Side-chain changes in an antibody Fv modelled against Heme-binding protein 2-like

The starting design is an antibody Fv whose VH and VL domains sit across a loop and a helix of Heme-binding protein 2-like from Amphimedon queenslandica. All structures are computed, and each effect on binding is a prediction drawn from the modelled interface, not a measurement.

Target sequence: MKLIQTLGIASLLFTLISAASLKASDPPSFCHGLDCPVYKVTGKMGKYEIRSYEQSKWVGTVIRGDSFTQAGSQAFHMLFDYISGANSQNQKIPMAVPVATKVVPLDGSMYNFTVFFFVPFAFQANTPTPSDPKVFVQVLPALTAYVDSFSGFESNDDLKKHTEEMKAALTAAGVQYVHDFSFTAEYDSPFKIIDRHNEVWLVAA

Starting design: VH: EVQLQQSGAELVRAGSSVKMSCKASGYTFTDFDMNWVKQRPGQGLEWIGYISTKSGKAKYNEKFKGKTTLTVDKSSSTAYMQLRSLTSEDSAVYFCARFRLEAGFTPMDYWGQGTTLTVSS VL: DISMTQGTSSLSARLGDRVTISCRASQDIFRFLNWYQQKPDGTVSLLIYYASNLQSGVPSRFSGSGSGTDYSLTISTLEQEDIATYFCQQSRSGPLTFGGGTKLEIK

In silico complex, binder last:
């Protein structure tokens, strides 16, 4: 009787430890159960998270303009056509998150916006070639980023505010980052404002 | 199978309030937000607003902000709409409709059967 | 607010006809346009999302097209079950707005 109870307790503890150690980490909740870029959190700087991203493939297109929202709308059509079958395999590809935008300021109030869809894990090794010559597959190398997460925004001014605040904080801390561009990441429909998850990334130098 | 089952028809007096329900089944309720849409005869469809089923926060069409309150009960997978200070202009069919969760657009991919509200003087 | 106009409120066609229903937005909506079908019993279902993408389970005789401000829904070969009212709806910006509907009847 006592020996069976002792073995039972030890087995339960071993099983609980084994089950916990075997479970993969759940993806971030803001990915909505969709595939999203893999990263580790390597630190924090105030409200900013420091992330080490693995190398990954993205499908992208470039829009020159003065409006983040309009550029995003134009690019979305082309990238959605790609995942809907406008590719070398005529294949539907599940949508992943985020929609990322590389923001490069130009002269005047103009920008080069490179809008990206993350390629889902099943297609990372063998990513179909786009049919549209304006759409391309790009490898983003492994990188470290400083990340500001925030809800709701409606304008370029909100993006500029978050970006400039992070730049000021990194500069004040003596931290080096790439100055030529920033990334934004949107994990939700543009119409959805409630419970949105948006990010600005500054790449470490 | 996704289903949105709405509460039955209502006949109410002007000046009163009514609360109608939309019970979801066949999917994870908190993964999808809920819209409400009004249809008056000959007036077409009007969007009332939507509610986040995860947080319970709502966004309203400005036309309806003083008229409506949207709520959810996560434990019963049910969305609610309350209409207050009823007038004959509130006589309509009211639909709940689920947002499809995809980045970039928000179609209403499943609709309830509608609840008919008749407001009498 | 973005207003949506369906120029024809009622339309009659024969079984087997090709039918096109138009929808115009008051401004560019960048293909953020959905089509819904409302059957005579009041049942509403999604047909087309993002201007031209067929919802799962919708027959292939339905298609959508357009860009900018001008959009259309086409039924390639009209069937009896297609008796319904058809609504376009924009999701470019809030408030979400619908066209006035086009009631389709078989003559």
């Amino acid at each position: 009787m006592k020996l069976i109870q002792t073995l039972g307790i030890a087995s339960l503890l071993f099983t609980l430890i084994s089950a916990a150690s075997l479970k993969a980490s759940d993806p971030p909740s803001f990915c909505h159960g969709l595939d999203c870029p893999v990263y580790k959190v390597t630190g924090k700087m105030g409200k900013y998270e420091i992330r080490s991203y693995e190398q990954s493939k993205w499908v992208g297109t470039v829009i020159r303009g003065d409006s983040f929202t309009q550029a995003g709308s134009q690019a979305f059509h082309m990238l959605f056509d790609y995942i809907s079958g406008a590719n070398s395999q005529n294949q539907k590809i599940p949508m992943a998150v985020p929609v990322a935008t590389k923001v490069v300021p130009l002269d005047g109030s103009m920008y080069n916006f490179t809008v990206f869809f993350f390629v889902p894990f099943a297609f990372q090794a063998n990513t179909p070639t786009p049919s549209d010559p304006k759409v391309f597959v790009q490898v983003l190398p492994a990188l470290t980023a400083y990340v500001d997460s925030f809800s709701g925004f409606e304008s370029n001014d909100d993006l500029k505010k978050h970006t400039e605040e992070m730049k000021a904080a990194l500069t004040a801390a003596g931290v080096q980052y790439v100055h030529d561009f920033s990334f934004t990441a949107e994990y939700d429909s543009p119409f959805k404002i409630i419970d949105r998850h948006n990010e600005v990334w500054l790449v470490a130098a | 199978e996704v289903q949105l089952q709405q509460s039955g028809a209502e006949l109410v007096r002007a000046g009163s309030s009514v609360k109608m329900s939309c019970k979801a089944s066949g999917y994870t309720f908190t993964d999808f937000d809920m819209n409400w849409v009004k249809q008056r005869p000959g007036q077409g469809l009007e969007w009332i607003g939507y509610i986040s089923t995860k947080s319970g926060k709502a966004k309203y069409n400005e036309k309806f902000k003083g008229k409506t309150t949207l709520t959810v009960d996560k434990s019963s997978s049910t969305a609610y709409m309350q209409l207050r200070s009823l007038t004959s202009e509130d006589s309509a069919v009211y639909f709940c409709a689920r947002f499809r969760l995809e980045a970039g657009f928000t179609p209403m991919d499943y609709w309830g059967q509608g609840t008919t509200l008749t407001v009498s003087s | 607010d973005i207003s949506m106009t369906q120029g024809t409120s009622s339309l009659s066609a024969r079984l087997g006809d090709r039918v096109t229903i138009s929808c115009r937005a008051s401004q560019d909506i960048f293909r953020f346009l959905n089509w819904y079908q409302q059957k005579p019993d009041g049942t509403v279902s999604l047909l087309i999302y993002y201007a031209s993408n067929l919802q799962s389970g919708v027959p292939s005789r339905f298609s959508g097209s357009g860009s900018g401000t001008d959009y259309s829904l086409t039924i390639s070969t009209l069937e009896q079950e297609d008796i319904a009212t058809y609504f376009c709806q924009q999701s470019r910006s809030g408030p979400l707005t619908f066209g006035g509907g086009t009631k389709l009847e078989i003559k």

Numbering runs sequentially along each chain, not by an antibody scheme. Binder residues are marked VH or VL, and unmarked residues belong to the target.

In the target loop, Phe191 is enclosed by VH Trp47, VH Tyr50, VH Phe99 and VL Leu96. VH Asp33 forms a salt bridge with Lys192, while VH Ser52 and VH Ser55 hydrogen-bond to Asp195. On the helix, VH Phe105 and VL Tyr50 pack against Phe76 and Phe80, and VL Arg31 lies against His77. Each mutant is made from the best design so far, and its changes are kept only where stated.

Mutant 1. Swapped into the starting design, VL Arg31Glu and VL Tyr50Phe are predicted to impair binding. VL Glu31 still packs on His77 and adds a hydrogen bond to it. VL Phe50 keeps the ring contacts with Phe76, H is77 and Phe80 but, lacking a hydroxyl, loses the hydrogen bond to the His77 backbone. Either that loss or the charge reversal could be responsible.

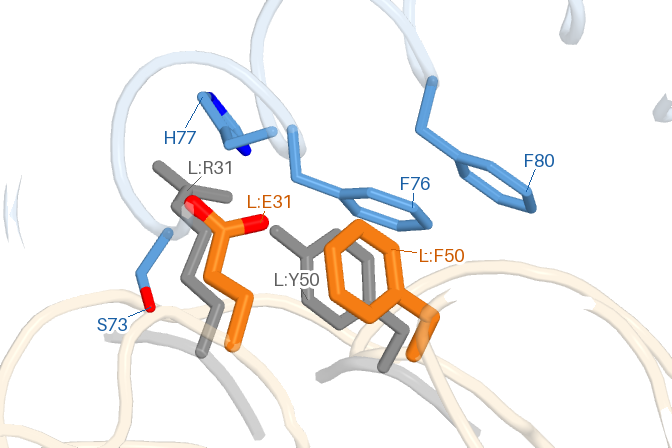
VL Tyr50Phe and VL Arg31Glu beside Phe76, His77 and Phe80, with old side chains in gray, new ones in orange and target residues in blue. The close-ups each come from a single predicted structure, whose polar contacts are dashed; some don't hold up in repeat predictions, and the text doesn't count them.

Mutant 2. With VL Phe32Trp and VL Tyr50Glu, predicted affinity comes out far behind the starting design. No reliable pose emerges, so the new contacts are unknown. VL Phe32 only grazes Ser73, whereas VL Tyr50 lies on an aromatic patch that a charged carboxylate would probably suit poorly.

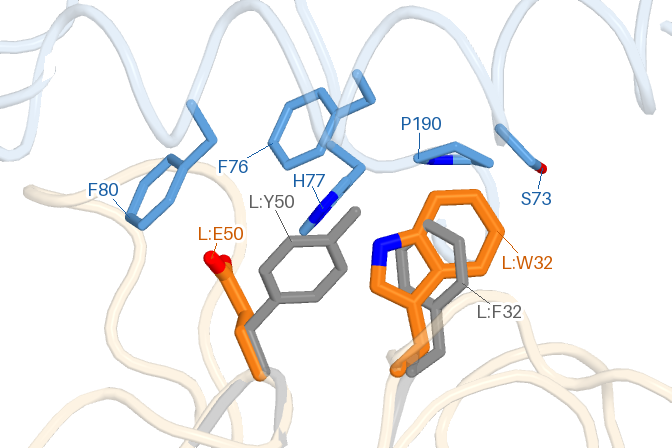
VL Tyr50Glu and VL Phe32Trp laid onto the earlier pose, near Ser73, Phe76, His77 and Phe80.

Mutant 3. Due to VH Phe105Tyr and VL Ser93Asn, the modelled interaction is reinforced. In CDR-H3, VH Tyr105 packs on Phe76 but leaves Phe80, which VL Tyr49 now contacts. VL Asn93 merely brushes Phe191, as the serine did. Elsewhere, VH Lys54 gains hydrogen bonds to His32 and the Ser29 backbone. The benefit may come from this wider footprint and cannot be assigned to either change alone. Both are carried forward.

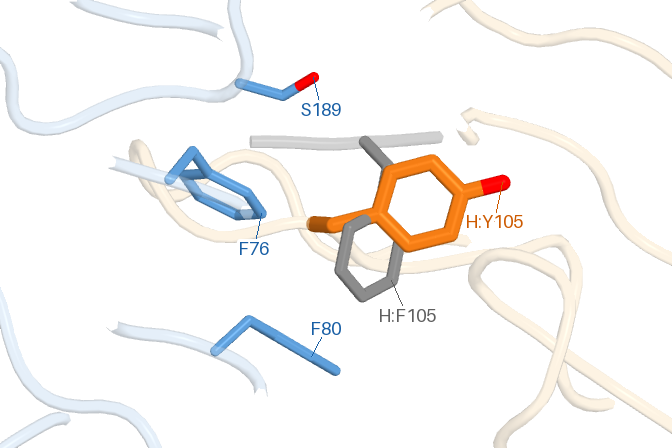
VH Phe105Tyr with Phe76, Phe80 and Ser189.

Mutant 4. Per the model, VH Lys59Val and VH Gly104His probably leave affinity about the same. VH Val59 packs on Ile193 and Ile194 just as the lysine did. Where the glycine made little contact, VH His104 reaches Phe76, Met95, Val99, Glu186 and Tyr187 and hydrogen-bonds to the backbone of Glu186 and Asp188. VL Arg31 gains a salt bridge with Asp81, but VH Lys54 loses its hydrogen bonds, which may offset the gains. Mutant 3 remains the best design so far.

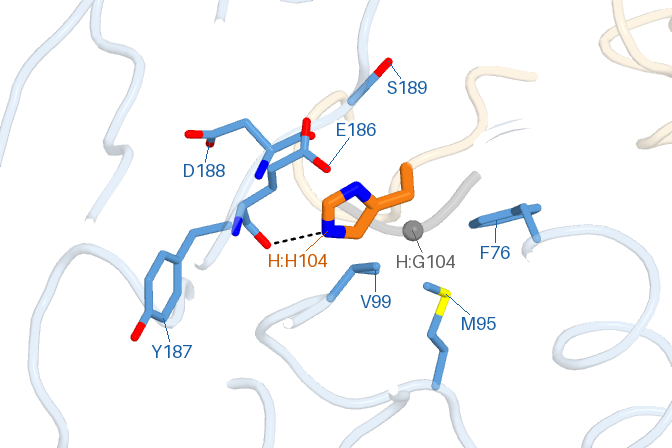
VH Gly104His among Phe76, Met95, Val99, Glu186 and Tyr187.

Mutant 5. Introduced into the best design so far, VH Asp33Ala and VL Tyr50Trp severely impair predicted binding. The complex cannot be placed with confidence. Alanine cannot form the salt bridge with Lys192, and tryptophan, though aromatic, may be too bulky for the tyrosine's place on the helix. The two effects cannot be separated.

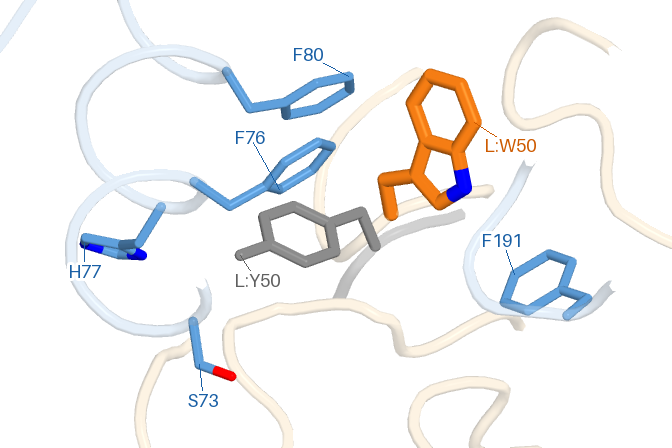
VL Tyr50Trp with Phe76, His77 and Phe80.

Mutant 6. The computed affinity of the VH Lys54Ala, VH Glu102Ala mutant comes out about even with the best design so far. VH Ala54 gives up the hydrogen bonds to Ser29 and His32. VH Glu102 packs on Leu34 and bonds backbone to backbone with Ser189, whereas the alanine only skims that region. The salt bridge from VH Asp33 to Lys192 also disappears. Neither replaced side chain seems essential, though the contacts do not explain why these losses cost so little.

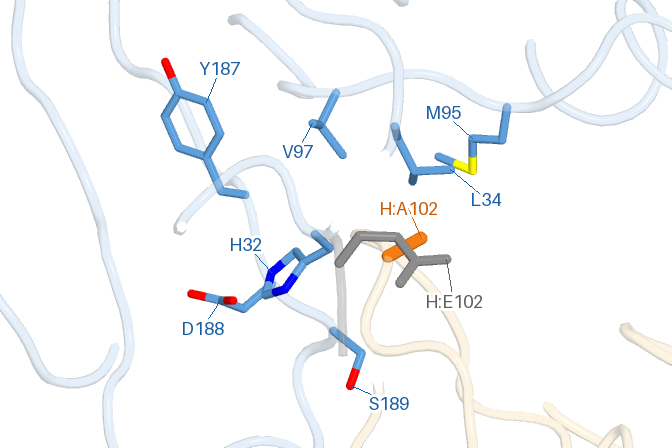
VH Glu102Ala near Leu34, Val97, Tyr187 and Ser189.

Mutant 7. With VH Ala103Pro and VL Phe32Tyr, the interaction is predicted to strengthen. VH Ala103 packs on Val99, Glu186, Tyr187 and Asp188 and makes a backbone hydrogen bond with Tyr187. The proline loses that bond and settles against a more hydrophobic set: Met95, Val97, Val99 and Tyr187. VL Tyr32 touches Phe76 only lightly, where the phenylalanine packed on it. The proline's nonpolar ring, perhaps also stiffening CDR-H3, is a plausible cause, but it is not tested alone. Both changes are kept, making this the best design so far.

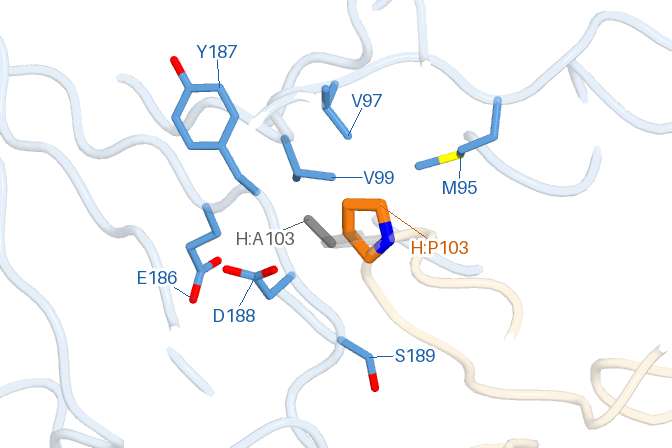
VH Ala103Pro with Met95, Val97, Val99 and Tyr187.

Mutant 8. According to the model, VH Glu102Arg and VL Asn53Arg probably lower affinity greatly. VH Glu102 now packs on Met95, and the arginine trades this for Leu34 and a backbone bond with Ser189. VL Arg53 stays on Phe80 and exchanges a hydrogen bond to Ser84 for a salt bridge with Asp81. VH Lys54 loses its bond to His32. The new salt bridge evidently does not compensate for whatever the two long, positive side chains disturb.

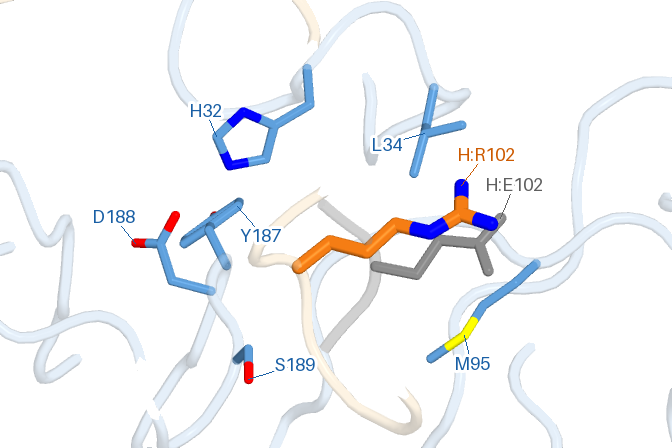
VH Glu102Arg near Leu34, Met95 and Ser189.

Mutant 9. Placed in the best design so far, VH Lys54Leu and VL Arg31Gln sharply weaken predicted binding. Leucine cannot make the lysine's hydrogen bonds to Ser29 and His32 and finds no stable contact. VL Gln31 keeps a hydrogen bond to His77 but no longer packs on it, and VL Phe30 leaves Ser73. Since mutant 6 tolerates alanine at VH 54, the lost lysine bonds alone are an unlikely explanation, and the looser hold on the helix may matter more.

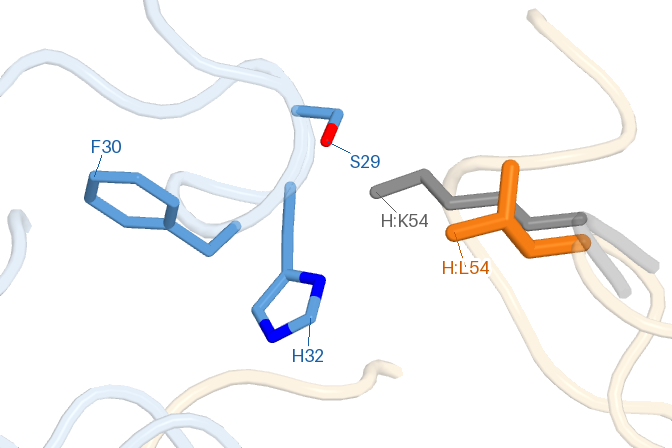
VH Lys54Leu with Ser29, Phe30 and His32.

Mutant 10. For VH Glu102Arg with VL Gly94Ala, predicted affinity falls far below that of the best design so far. The arginine again abandons Met95 for Leu34 and Ser189, while VL Ala94 only grazes Phe191 and Ile193. VH Leu101 comes off His32, and VL Asn53 off Phe80. Two large predicted losses with different partner changes, against a tolerated alanine, suggest that arginine's bulk or charge is unsuitable at VH 102.

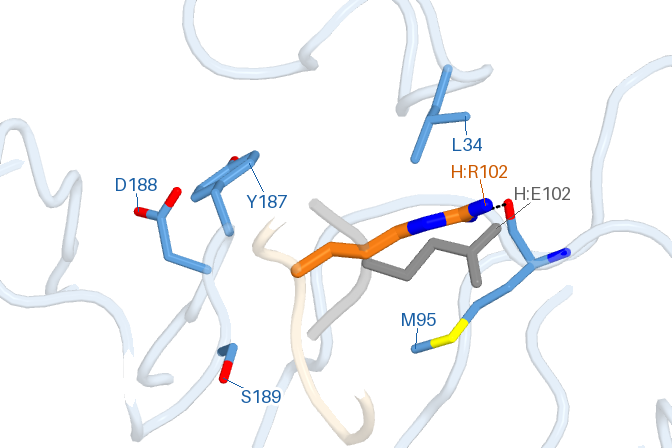
VH Glu102Arg with Leu34, Met95, Tyr187 and Ser189.

Mutant 11. Owing to VH Ser52His and VL Tyr50Ser, the modelled interaction is badly undermined. No dependable pose is found. A histidine may not fit where the small VH Ser52 bonds to Asp195, and serine at VL 50 offers a hydroxyl without the ring that covers Phe76, His77 and Phe80.

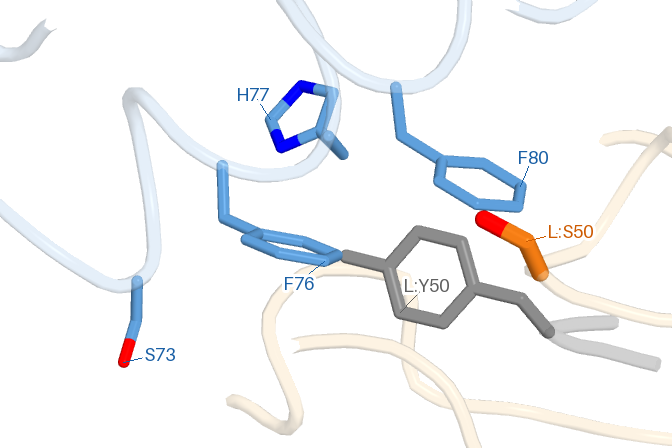
VL Tyr50Ser beside Phe76, His77 and Phe80.

Mutant 12. Per the model, VL Arg31Tyr and VL Ser91Thr probably lower affinity. VL Tyr31 packs on His77 without the arginine's hydrogen bond, and VH Lys54 loses its bond to Ser29. The added methyl of VL Thr91 comes with closer packing on Phe191, but this apparently does not make up the difference.

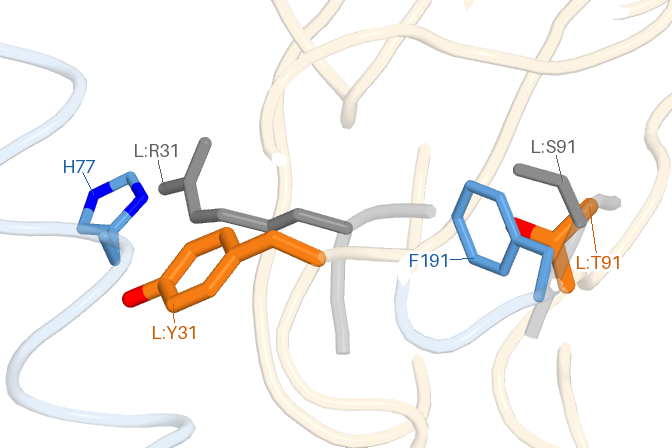
VL Arg31Tyr and VL Ser91Thr with His77 and Phe191.

Mutant 13. Swapped into the best design so far, VL Arg31Asn and VL Gly94Glu are predicted to impair binding severely. The pose is too uncertain for contacts to be read. Asparagine may be too short to engage His77 as arginine does, and glutamate puts bulk and charge where a glycine sits close to the hydrophobic Phe191.

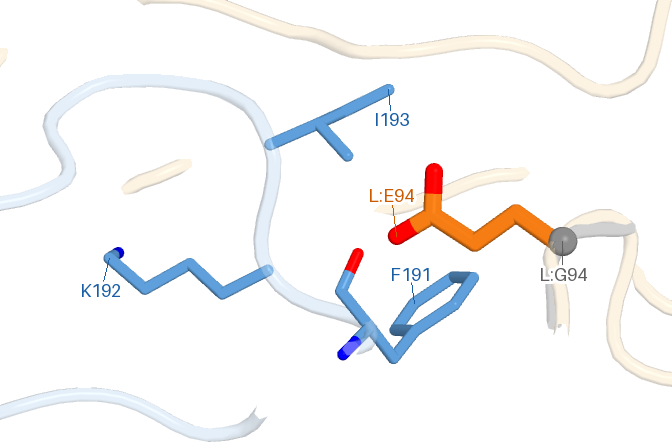
VL Gly94Glu laid onto the earlier pose, near Phe191, Lys192 and Ile193.

Mutant 14. The computed affinity of the VH Ser52Gly, VH Gly104Glu mutant comes out far behind the best design so far. It too lacks a trustworthy pose. Glycine removes the hydroxyl that bonds to Asp195. Histidine is accommodated at VH 104 in mutant 4, so any harm from glutamate may reflect its negative charge near Glu186 and Asp188 more than its size.

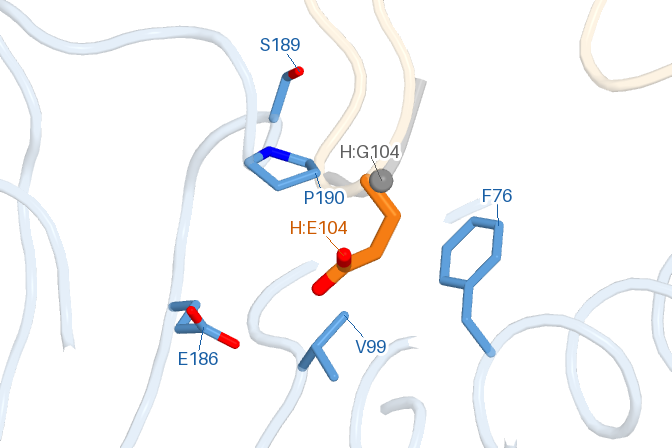
VH Gly104Glu with Phe76, Glu186, Ser189 and Pro190.

Mutant 15. Due to VH Pro103Ile and VL Arg31Asn, the predicted interaction is greatly weakened. The model gives no settled pose. Isoleucine is nonpolar but bulkier than alanine or proline and may crowd the patch around Met95 and Val99. However, VL Arg31Asn also appears in mutant 13 and could account for the loss by itself.

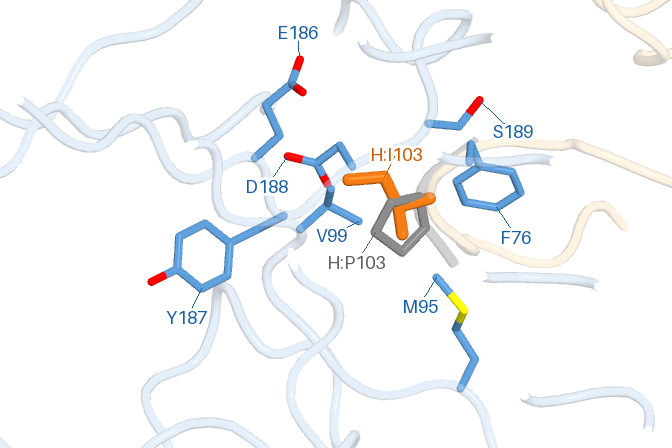
VH Pro103Ile near Met95, Val99 and Tyr187.

Mutant 16. In the model, VH Ala58Leu and VL Arg92His probably reduce affinity by a large margin. VH Leu58, like the alanine, scarcely reaches Ile194, and VL His92 loses the arginine's faint contacts with Thr69 and Ser73. Elsewhere, VH Lys57 gains a salt bridge with Asp195 and VH Lys54 loses its hydrogen bonds. These shifts do not explain so large a drop.

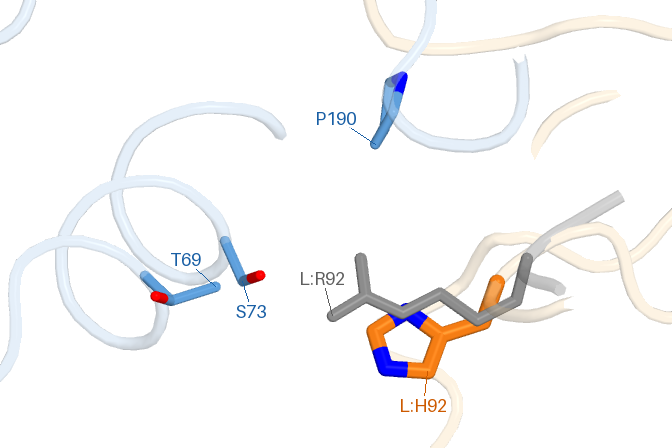
VL Arg92His with Thr69, Ser73 and Pro190.

The best design overall is mutant 7, which carries VH Ala103Pro, VH Phe105Tyr, VL Phe32Tyr and VL Ser93Asn. It is predicted to bind far better than the starting design, and its modelled interface is moderately confident.

Final design: VH: EVQLQQSGAELVRAGSSVKMSCKASGYTFTDFDMNWVKQRPGQGLEWIGYISTKSGKAKYNEKFKGKTTLTVDKSSSTAYMQLRSLTSEDSAVYFCARFRLEPGYTPMDYWGQGTTLTVSS VL: DISMTQGTSSLSARLGDRVTISCRASQDIFRYLNWYQQKPDGTVSLLIYYASNLQSGVPSRFSGSGSGTDYSLTISTLEQEDIATYFCQQSRNGPLTFGGGTKLEIK

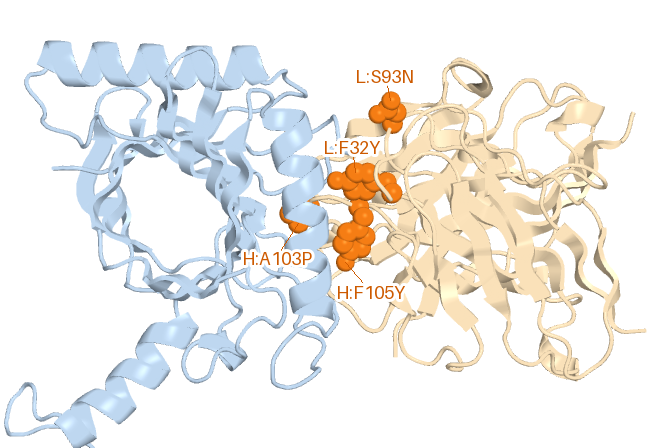
The final complex, with the target in pale blue, the binder in pale orange and the side chains that differ from the start as orange spheres.

The predictions favor a binder that holds the target's loop and helix together. At the loop, they favor aromatic and nonpolar residues around Phe191 (VH Trp47, VH Tyr50, VH Phe99 and VL Leu96), aspartate at VH 33 facing Lys192, and small hydroxyl side chains at VH 52 and VH 55 facing Asp195. At the helix, they favor tyrosines at VL 50 and VH 105 on Phe76 and Phe80, with arginine at VL 31 both packing on and bonding to His77. Between these sites, a compact nonpolar residue at VH 103, with proline in the best design, suits Met95, Val97, Val99 and Tyr187.

Because the changes come in pairs, the cautions are inferences. The predictions argue against replacing VL Tyr50, VL Arg31 or VH Ser52, and against arginine at VH 102, glutamate at VH 104, or a side chain at VL 94. Extra contacts or a new salt bridge do not by themselves improve predicted binding.